# Side-chain swaps in a minibinder against a Negativicutes tail terminator

Target, the tail terminator from Negativicutes: MLWWPIAKHLVDFLAAKPEFAEPWQVYPGSKGKAKEYPCVEVQWDQESGLSVHKSNEGGITLWVDVWVPSDEVEPDVVYQQQYEVQRVILDSLRDWSDLLLKDLKVAAKVDCPGIASEGTITRPTFGCSIILTIEWRKSRYV

Starting binder: SLPQDVHDEAIRVKNRMKIAHVNPQFKPSVLRLYYDFIKFLEENGYPEMIKIMRGHARELLGV

The predicted pose of the binder on its target:
């Protein structure tokens, strides 16, 4: 069972990226009323494939929510900012999986089954949800 | 108008419904989130949002 170490590692990985420098916030879980924008929230959904006889592998589902301010912002700027952030996250997943192996000794296959947002820009914030699946296996090499 | 955290939660729940609509393996966890949000809306008095969210759940989750 590795959902928290893996989720925390993703939070730290994203928070360290130059694209998420101030004013961006990257949160573990939902911050609710304390949330500052723009932000990324990483939430655990479920862990599967657990066995009392084989504890060296599993599957994890994480939700990644991207929130951008949209109040008094032109629609094309809002869409462009969301798109760019989604690209940064998705294009970084291979590097993230390499760091999981290095830092946690976990070989991981990371996939993105879907991304969704409203069809029109919501105000005062525009949110997007990204779902990630992580099939992990503990590395015997080290 | 809605508090920002309620507004954002409605957006988040709907976005996850849209993903579950085309990826049925996520329906059970998204249904749980939806029912928890409906309970929150009932307890805190947001009847217009309840109607909206029930409509989304019928369309996207089949409930």
């Amino acid at each position: 069972m590795l959902w928290w170490p893996i989720a925390k590692h993703l939070v730290d990985f994203l928070a360290a990226k130059p694209e998420f420098a101030e004013p961006w916030q990257v949160y573990p879980g939902s911050k609710g009323k304390a949330k500052e924008y723009p932000c990324v929230e990483v939430q655990w959904d479920q862990e599967s494939g657990l066995s009392v006889h084989k504890s060296n592998e599993g599957g994890i589902t994480l939700w990644v929510d991207v929130w951008v301010p949209s109040d008094e912002v032109e629609p094309d700027v809002v869409y462009q900012q969301q798109y760019e952030v989604q690209r940064v996250i998705l294009d970084s997943l291979r590097d993230w999986s390499d760091l999981l192996l290095k830092d946690l000794k976990v070989a991981a296959k990371v996939d993105c089954p879907g991304i969704a947002s409203e069809g029109t820009i919501t105000r005062p914030t525009f949110g997007c949800s990204i779902i990630l699946t992580i099939e992990w296996r503990k590395s015997r090499y080290v | 108008s809605l508090p920002q955290d309620v507004h954002d939660e409605a957006i988040r729940v709907k976005n996850r419904m849209k993903i579950a609509h085309v990826n049925p393996q996520f329906k059970p966890s998204v249904l749980r989130l939806y029912y928890d949000f409906i309970k929150f809306l009932e307890e805190n008095g947001y009847p217009e949002m309840i109607k909206i969210m029930r409509g989304h759940a019928r369309e996207l989750l089949g409930v």

All structures and outcomes described here were predicted by computation and judged at the interface, not measured.

1. With methionine in place of Asp8 and serine in place of Phe26, the candidate ranked worse than the starting binder. Met8, on the first helix, still touched target Tyr37, Trp67 and Thr125, but lacked aspartate's salt bridge to target Lys35 and its hydrogen bonds. Ser26, on the second helix, met target Trp63 but left the patch at Thr61, Pro113 and Ile131 that the ring had covered. Either loss could have been responsible.

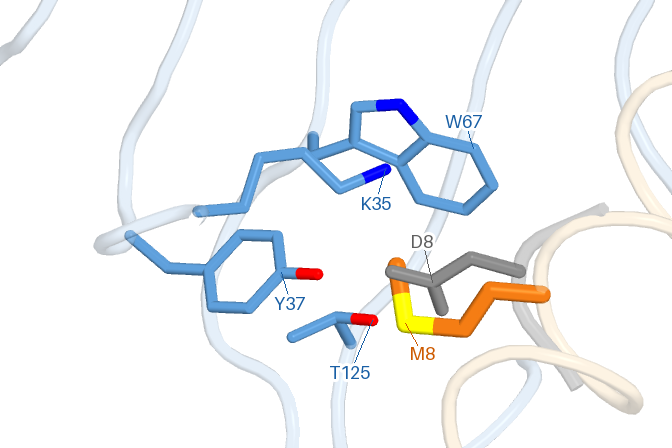
Methionine in place of binder Asp8 (old side chain gray, new orange), with target Lys35, Tyr37, Trp67 and Thr125 in blue. The close-ups each come from a single predicted structure, whose polar contacts are dashed; only those that persist from model to model count as bonds in the text.

2. Asparagine in place of Ile19, with arginine in place of Ser29, weakened predicted binding. Ile19 had rested against target Trp63, Ile131 and the Gly114–Ala116 loop. Asn19 hydrogen-bonded to the target backbone, and Arg29 formed a salt bridge with target Asp45. These gains may not have repaid the cost of burying an amide among nonpolar groups, though the swaps were not separated.

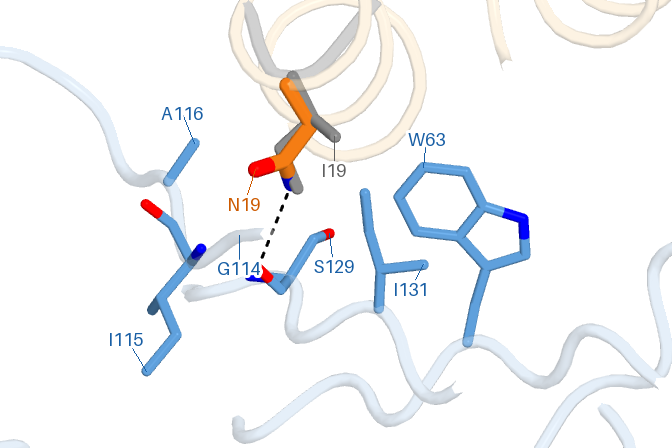
Asparagine in place of binder Ile19, with target Trp63, Gly114, Ile115, Ala116, Ser129 and Ile131.

3. A candidate carrying tyrosine in place of Lys18 and leucine in place of Ile19 ranked worse. Leu19 kept all of isoleucine's partners, whereas Tyr18 traded a hydrogen bond to the target Ser117 backbone for contact with Ala116. That bond was the visible loss, but leucine may also have fitted less well.

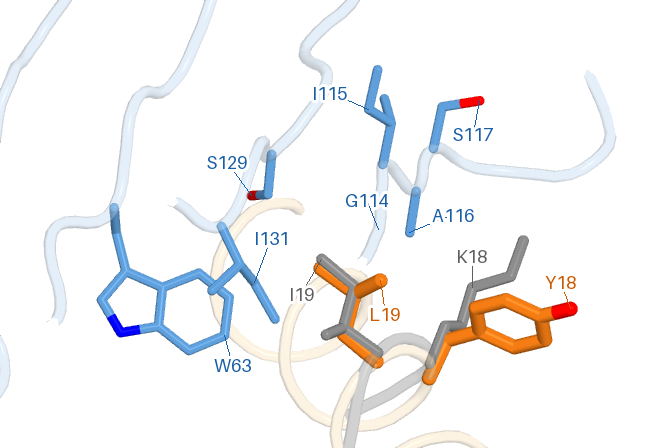
Tyrosine and leucine in place of binder Lys18 and Ile19, with target Trp63, Gly114–Ser117, Ser129 and Ile131.

4. Leucine in place of Gln4 strengthened predicted binding. Near the start of the first helix, glutamine had touched only target Tyr37. Leucine reached Pro124 as well, as did binder His7. A nonpolar side chain probably suited these two rings better than an amide. This candidate became the working design.

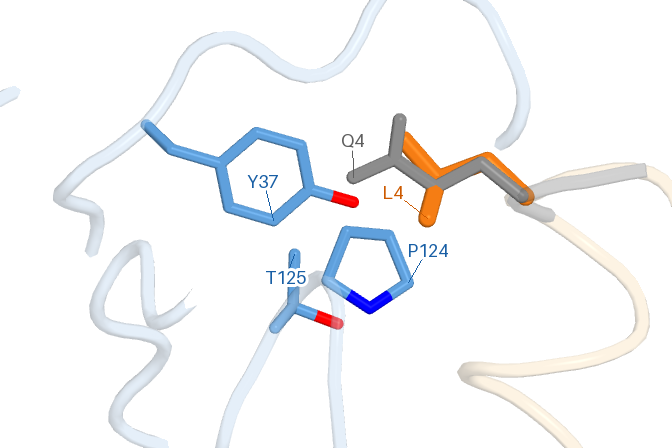
Leucine in place of binder Gln4, with target Tyr37, Pro124 and Thr125.

5. With tyrosine in place of Leu4, the candidate ranked worse than the working design. Tyr4 left target Tyr37 and Pro124 and only grazed Gly32 and Lys33, while binder Asp5 lost touch with target Gly32. The ring seemed too large for the space leucine had filled.

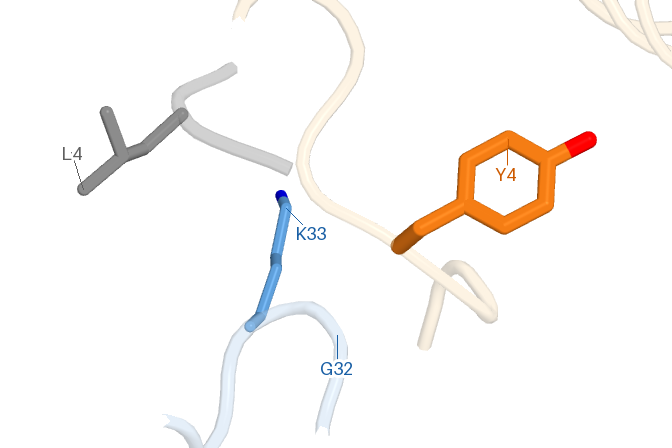
Tyrosine in place of binder Leu4, with target Gly32 and Lys33, the old binder laid onto the new pose.

6. Predicted binding weakened with alanine in place of Arg16. From the middle of the first helix, arginine had formed a salt bridge with target Asp65 and a hydrogen bond with Gln43. Alanine kept only the contact with target Trp63, and binder Arg12 also lost its bond to Gln43. The position appeared to need a long side chain able to reach the polar groups on the target's strands.

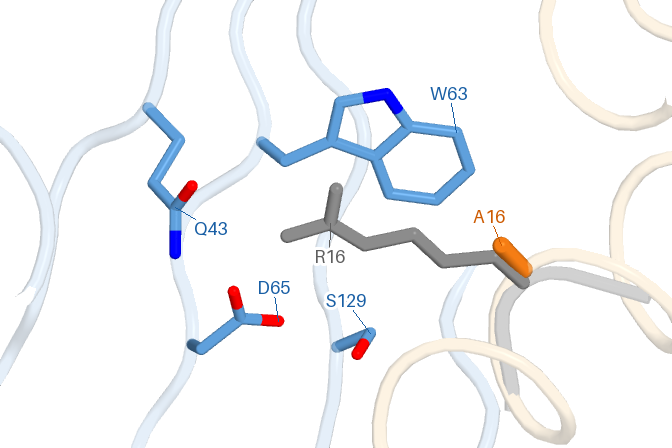
Alanine in place of binder Arg16, with target Gln43, Trp63, Asp65 and Ser129.

7. Arginine in place of His7, phenylalanine in place of Ile11, tyrosine in place of Arg16 and lysine in place of Glu42 together ranked better. Tyr16 lay across target Trp63, Ser129 and Ile131 and hydrogen-bonded to Asp65, whose salt bridge passed to binder Arg12. Phe11 kept target Thr122 and exchanged Trp67 for Glu118. Arg7 retained the bond to the target Arg123 backbone, and position 42 had no lasting target contact either way. Tyrosine's broad face and hydroxyl offered a plausible explanation, but no swap was isolated. All four entered the working design.

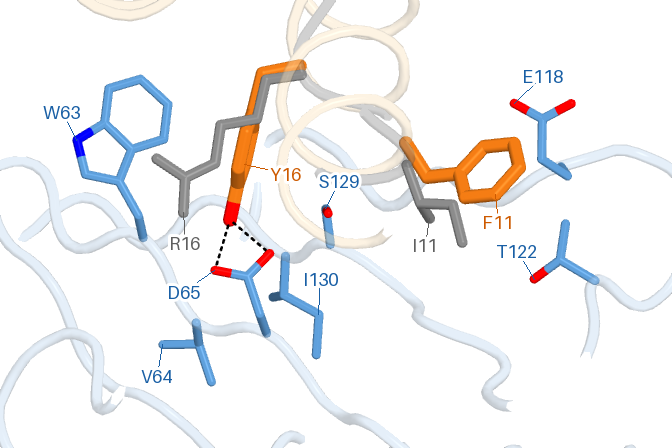
Tyrosine and phenylalanine in place of binder Arg16 and Ile11, with target Trp63, Asp65, Glu118, Thr122 and Ser129 among those drawn.

8. Phenylalanine in place of Asn15, with glutamate in place of Lys18, ranked far worse, and the binder could not be placed reliably. Asn15 had nestled against target Ala116 and Ser117 and hydrogen-bonded to Ser129, while Lys18 had bonded to the Ser117 backbone. A ring may have crowded the first site, and glutamate's side chain could not donate a hydrogen bond at the second.

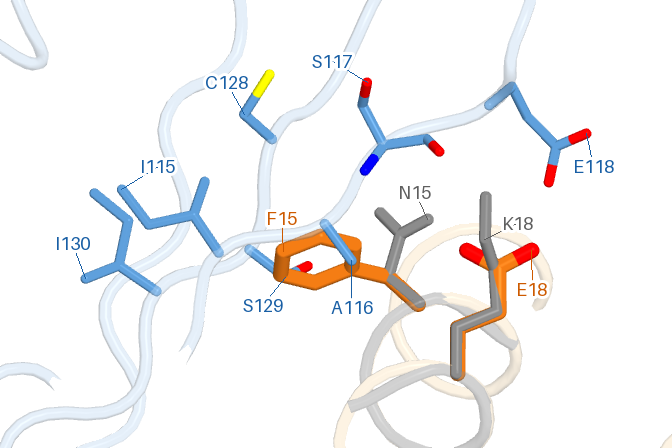
Phenylalanine and glutamate in place of binder Asn15 and Lys18, laid onto the earlier pose near target Ile115–Glu118 and Cys128–Ile130.

9. Isoleucine in place of Phe11, arginine in place of Tyr16, isoleucine in place of Lys27 and asparagine in place of His56 made predicted binding much weaker. Positions 11 and 16 resumed their earlier contacts, giving up target Glu118, Ser129 and Ile131, and binder Arg12 lost its salt bridge to target Asp65. Positions 27 and 56 made no stable contact with the target, so removal of the two aromatic rings was the likelier cause.

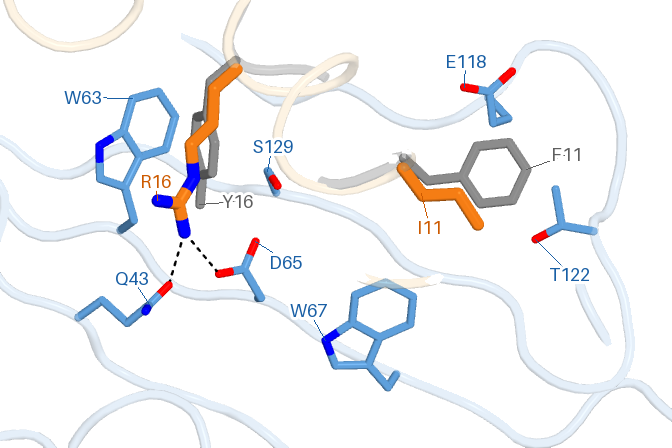
Arginine and isoleucine in place of binder Tyr16 and Phe11, with target Gln43, Trp63, Asp65, Trp67, Glu118, Thr122 and Ser129.

10. The candidate with phenylalanine in place of Leu4, tryptophan in place of Asp8, glutamate in place of Asn15 and lysine in place of Val30 ranked far worse. Its placement was too uncertain to yield contacts. The swaps had removed Asp8's polar links, enlarged position 4, and put charges where Asn15 met target Ser129 and Val30 met target Trp63. Any of these could have unseated the binder.

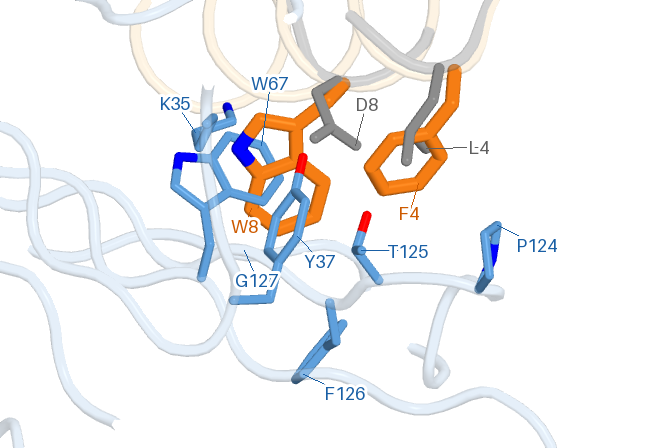
Tryptophan and phenylalanine in place of binder Asp8 and Leu4, laid onto the earlier pose near target Lys35, Tyr37, Trp67 and Pro124–Gly127.

11. Tyrosine in place of Asp5, together with arginine in place of Tyr16, gave weaker predicted binding. Tyr5 touched target Gly32 and Lys33, just as aspartate had. Arg16 formed its salt bridge to target Asp65 but no longer covered Ser129 or Ile131, and binder Asn15 also let go of Ser129. The contacts pointed to position 16, without clearing position 5.

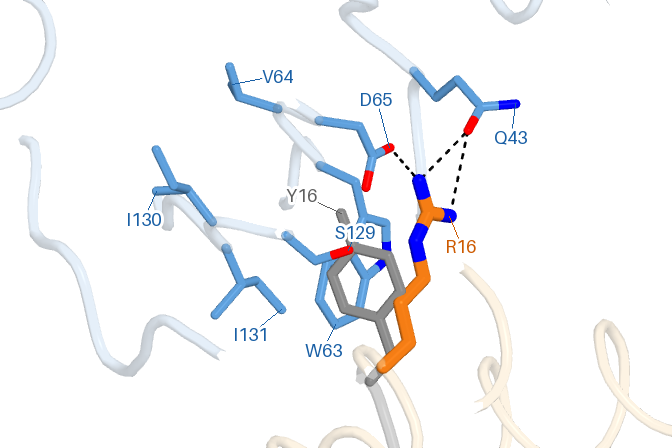
Arginine in place of binder Tyr16, with target Gln43, Trp63–Asp65 and Ser129–Ile131.

12. With phenylalanine in place of Asp8 and leucine in place of Ser29, the candidate ranked far worse. Phe8 lay against target Tyr37, Trp67 and Thr125 without aspartate's salt bridge or hydrogen bonds. Leu29 could touch target Asp45 but not hydrogen-bond to it, and binder Arg32 lost its salt bridge to that residue. Both swaps presumably left polar target groups without partners.

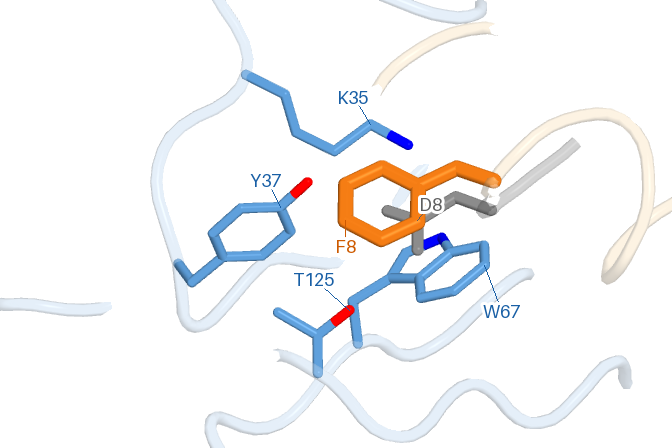
Phenylalanine in place of binder Asp8, with target Lys35, Tyr37, Trp67 and Thr125.

13. Glutamine in place of Arg12 was enough to make predicted binding much weaker. Arginine had lain against target Trp67 and formed a salt bridge with Asp65. The shorter, neutral glutamine hydrogen-bonded to Asp65 but missed Trp67, and the bridge from binder Arg32 to target Asp45 also disappeared. Positive charge, reach or both evidently mattered here.

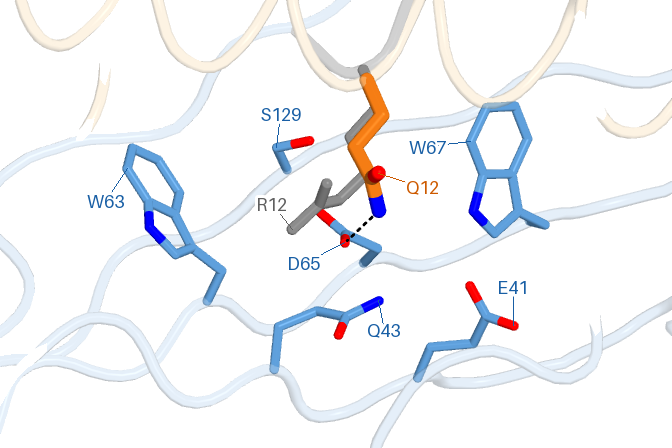
Glutamine in place of binder Arg12, with target Glu41, Gln43, Trp63, Asp65, Trp67 and Ser129.

14. Arginine in place of Lys14 ranked worse. Both residues formed a salt bridge with Glu118 on a target loop, but only lysine also lay snugly against it. Charge alone was apparently not enough, although so small a change in contacts explained the result only in part.

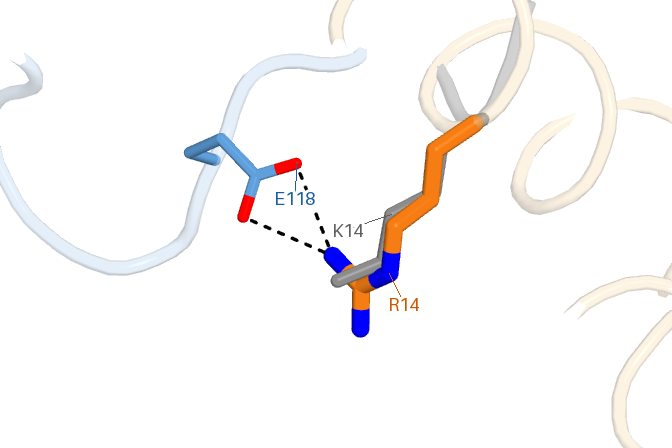
Arginine in place of binder Lys14, with target Glu118.

15. Predicted binding was weaker with asparagine in place of both Asp8 and Lys18. Asn8 preserved the hydrogen bonds to target Tyr37 and Thr125 but, being neutral, lost the salt bridge to Lys35. Asn18 gave up the bond to the target Ser117 backbone and only brushed Ala116. Binder Leu4 also lost contact with target Tyr37 and Thr125. The missing charge at position 8 and the shorter reach at 18 were both plausible causes.

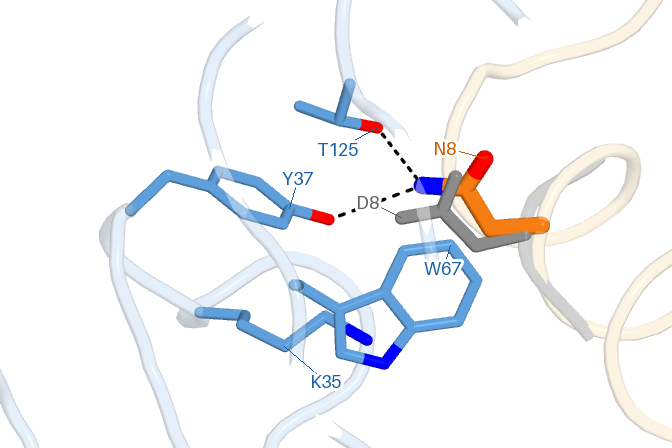
Asparagine in place of binder Asp8, with target Lys35, Tyr37, Trp67 and Thr125.

16. A candidate with valine in place of Ile19 and asparagine in place of His56 ranked better. The smaller Val19 withdrew from the target's Gly114–Ala116 loop, kept Ile131 and picked up Trp63. Binder Lys18 and Phe26 gained target Ala116 and Thr61, respectively, although binder Arg12 lost its salt bridge and Asn15 its bond to target Ser129. Position 56, on the third helix, had no persistent target contact. Valine may have eased the fit beside Tyr16, but these mixed changes did not clearly explain the gain. Both swaps joined the working design.

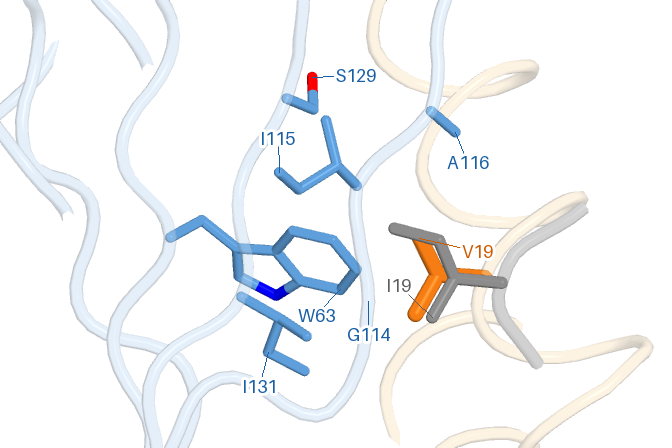
Valine in place of binder Ile19, with target Trp63, Gly114, Ile115, Ala116, Ser129 and Ile131.

17. Glutamine in place of Leu4, combined with arginine in place of Tyr16, ranked far worse. Gln4 hydrogen-bonded to target Thr125 but left Tyr37. Arg16 regained its polar links to target Gln43 and Asp65 but left Ser129. New polar bonds seemed a poor exchange for the surface that leucine and tyrosine had covered.

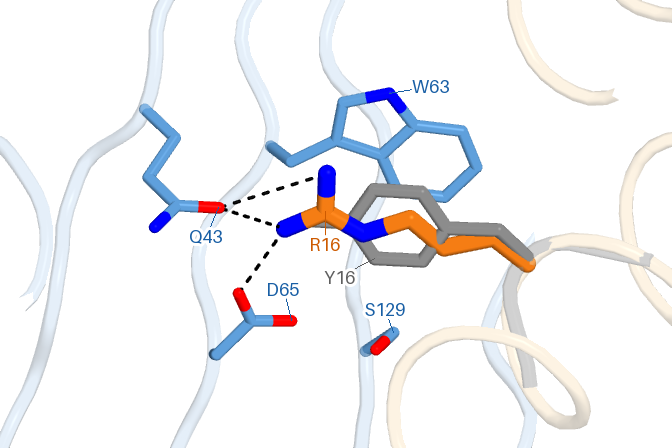
Arginine in place of binder Tyr16, with target Gln43, Trp63, Asp65 and Ser129.

18. Histidine in place of Arg7 left predicted binding essentially unchanged. Both residues hydrogen-bonded to the target Arg123 backbone. Histidine lacked arginine's bond to target Thr125, perhaps offset by a new salt bridge from binder Asp5 to target Lys33 and new hydrogen bonds from binder Asn15. The working design kept arginine.

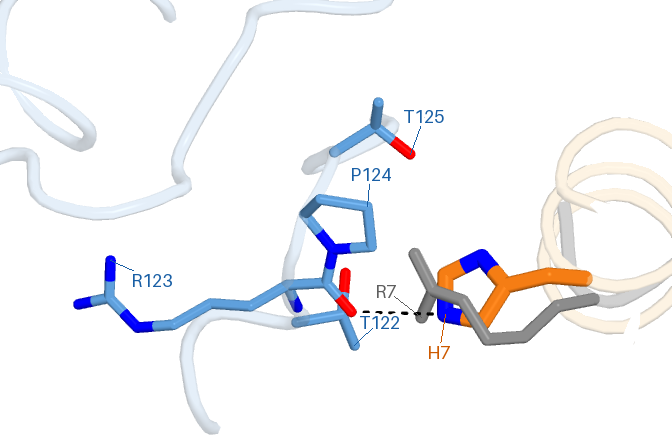
Histidine in place of binder Arg7, with target Thr122, Arg123, Pro124 and Thr125.

19. With tyrosine in place of Phe26, the candidate ranked far worse. The ring still met target Thr61, Pro113 and Ile131, and only the contact with Thr133 was lost. That hardly accounted for so large a drop. The added hydroxyl made no hydrogen bond to the target and may have been crowded or buried without a partner.

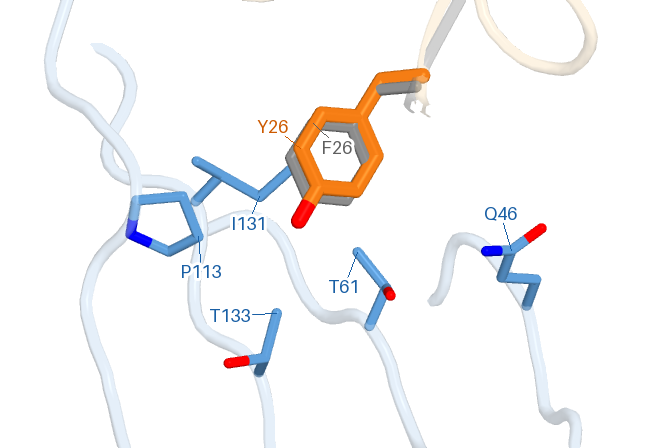
Tyrosine in place of binder Phe26, with target Gln46, Thr61, Pro113, Ile131 and Thr133.

Candidate 16 was the best overall, ranking far better than the starting binder with a confidently predicted interface. It carried Leu4, Arg7, Phe11, Tyr16, Val19, Lys42 and Asn56.

Final binder: SLPLDVRDEAFRVKNYMKVAHVNPQFKPSVLRLYYDFIKFLKENGYPEMIKIMRGNARELLGV

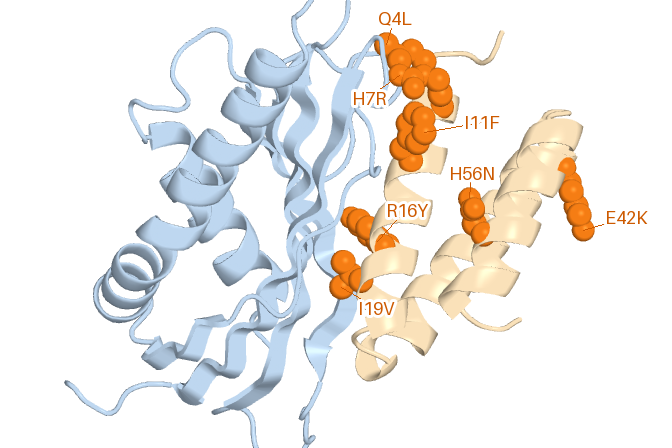
The final complex, with the target pale blue, the binder pale orange and side chains that differ from the start as orange spheres.

The predictions favored a first helix that carried most of the interface, supported by positions 26 and 29 on the second. Single swaps gave the clearest preferences: leucine at binder position 4 against target Tyr37 and Pro124, arginine at 12 beside Asp65, lysine at 14 against Glu118, and phenylalanine at 26 on the patch around Pro113 and Ile131. Position 7, facing the target Arg123 backbone, accepted arginine or histidine.

Combined swaps suggested, less firmly, phenylalanine at binder position 11 against target Thr122, tyrosine at 16 spanning Trp63 and Asp65, and a compact nonpolar residue at 19 against Ile131. They also favored keeping aspartate at 8 for target Lys35, Tyr37 and Thr125, asparagine at 15 beside Ser129, lysine at 18 for the Ser117 backbone, and serine at 29 for Asp45.

The predictions argued against tyrosine at binder position 4 or 26, glutamine at 12, arginine at 14 and alanine at 16. Every candidate that removed the charge at 8, put a ring or an acid at 15, replaced Lys18 or returned Tyr16 to arginine also ranked worse, though always with other swaps present.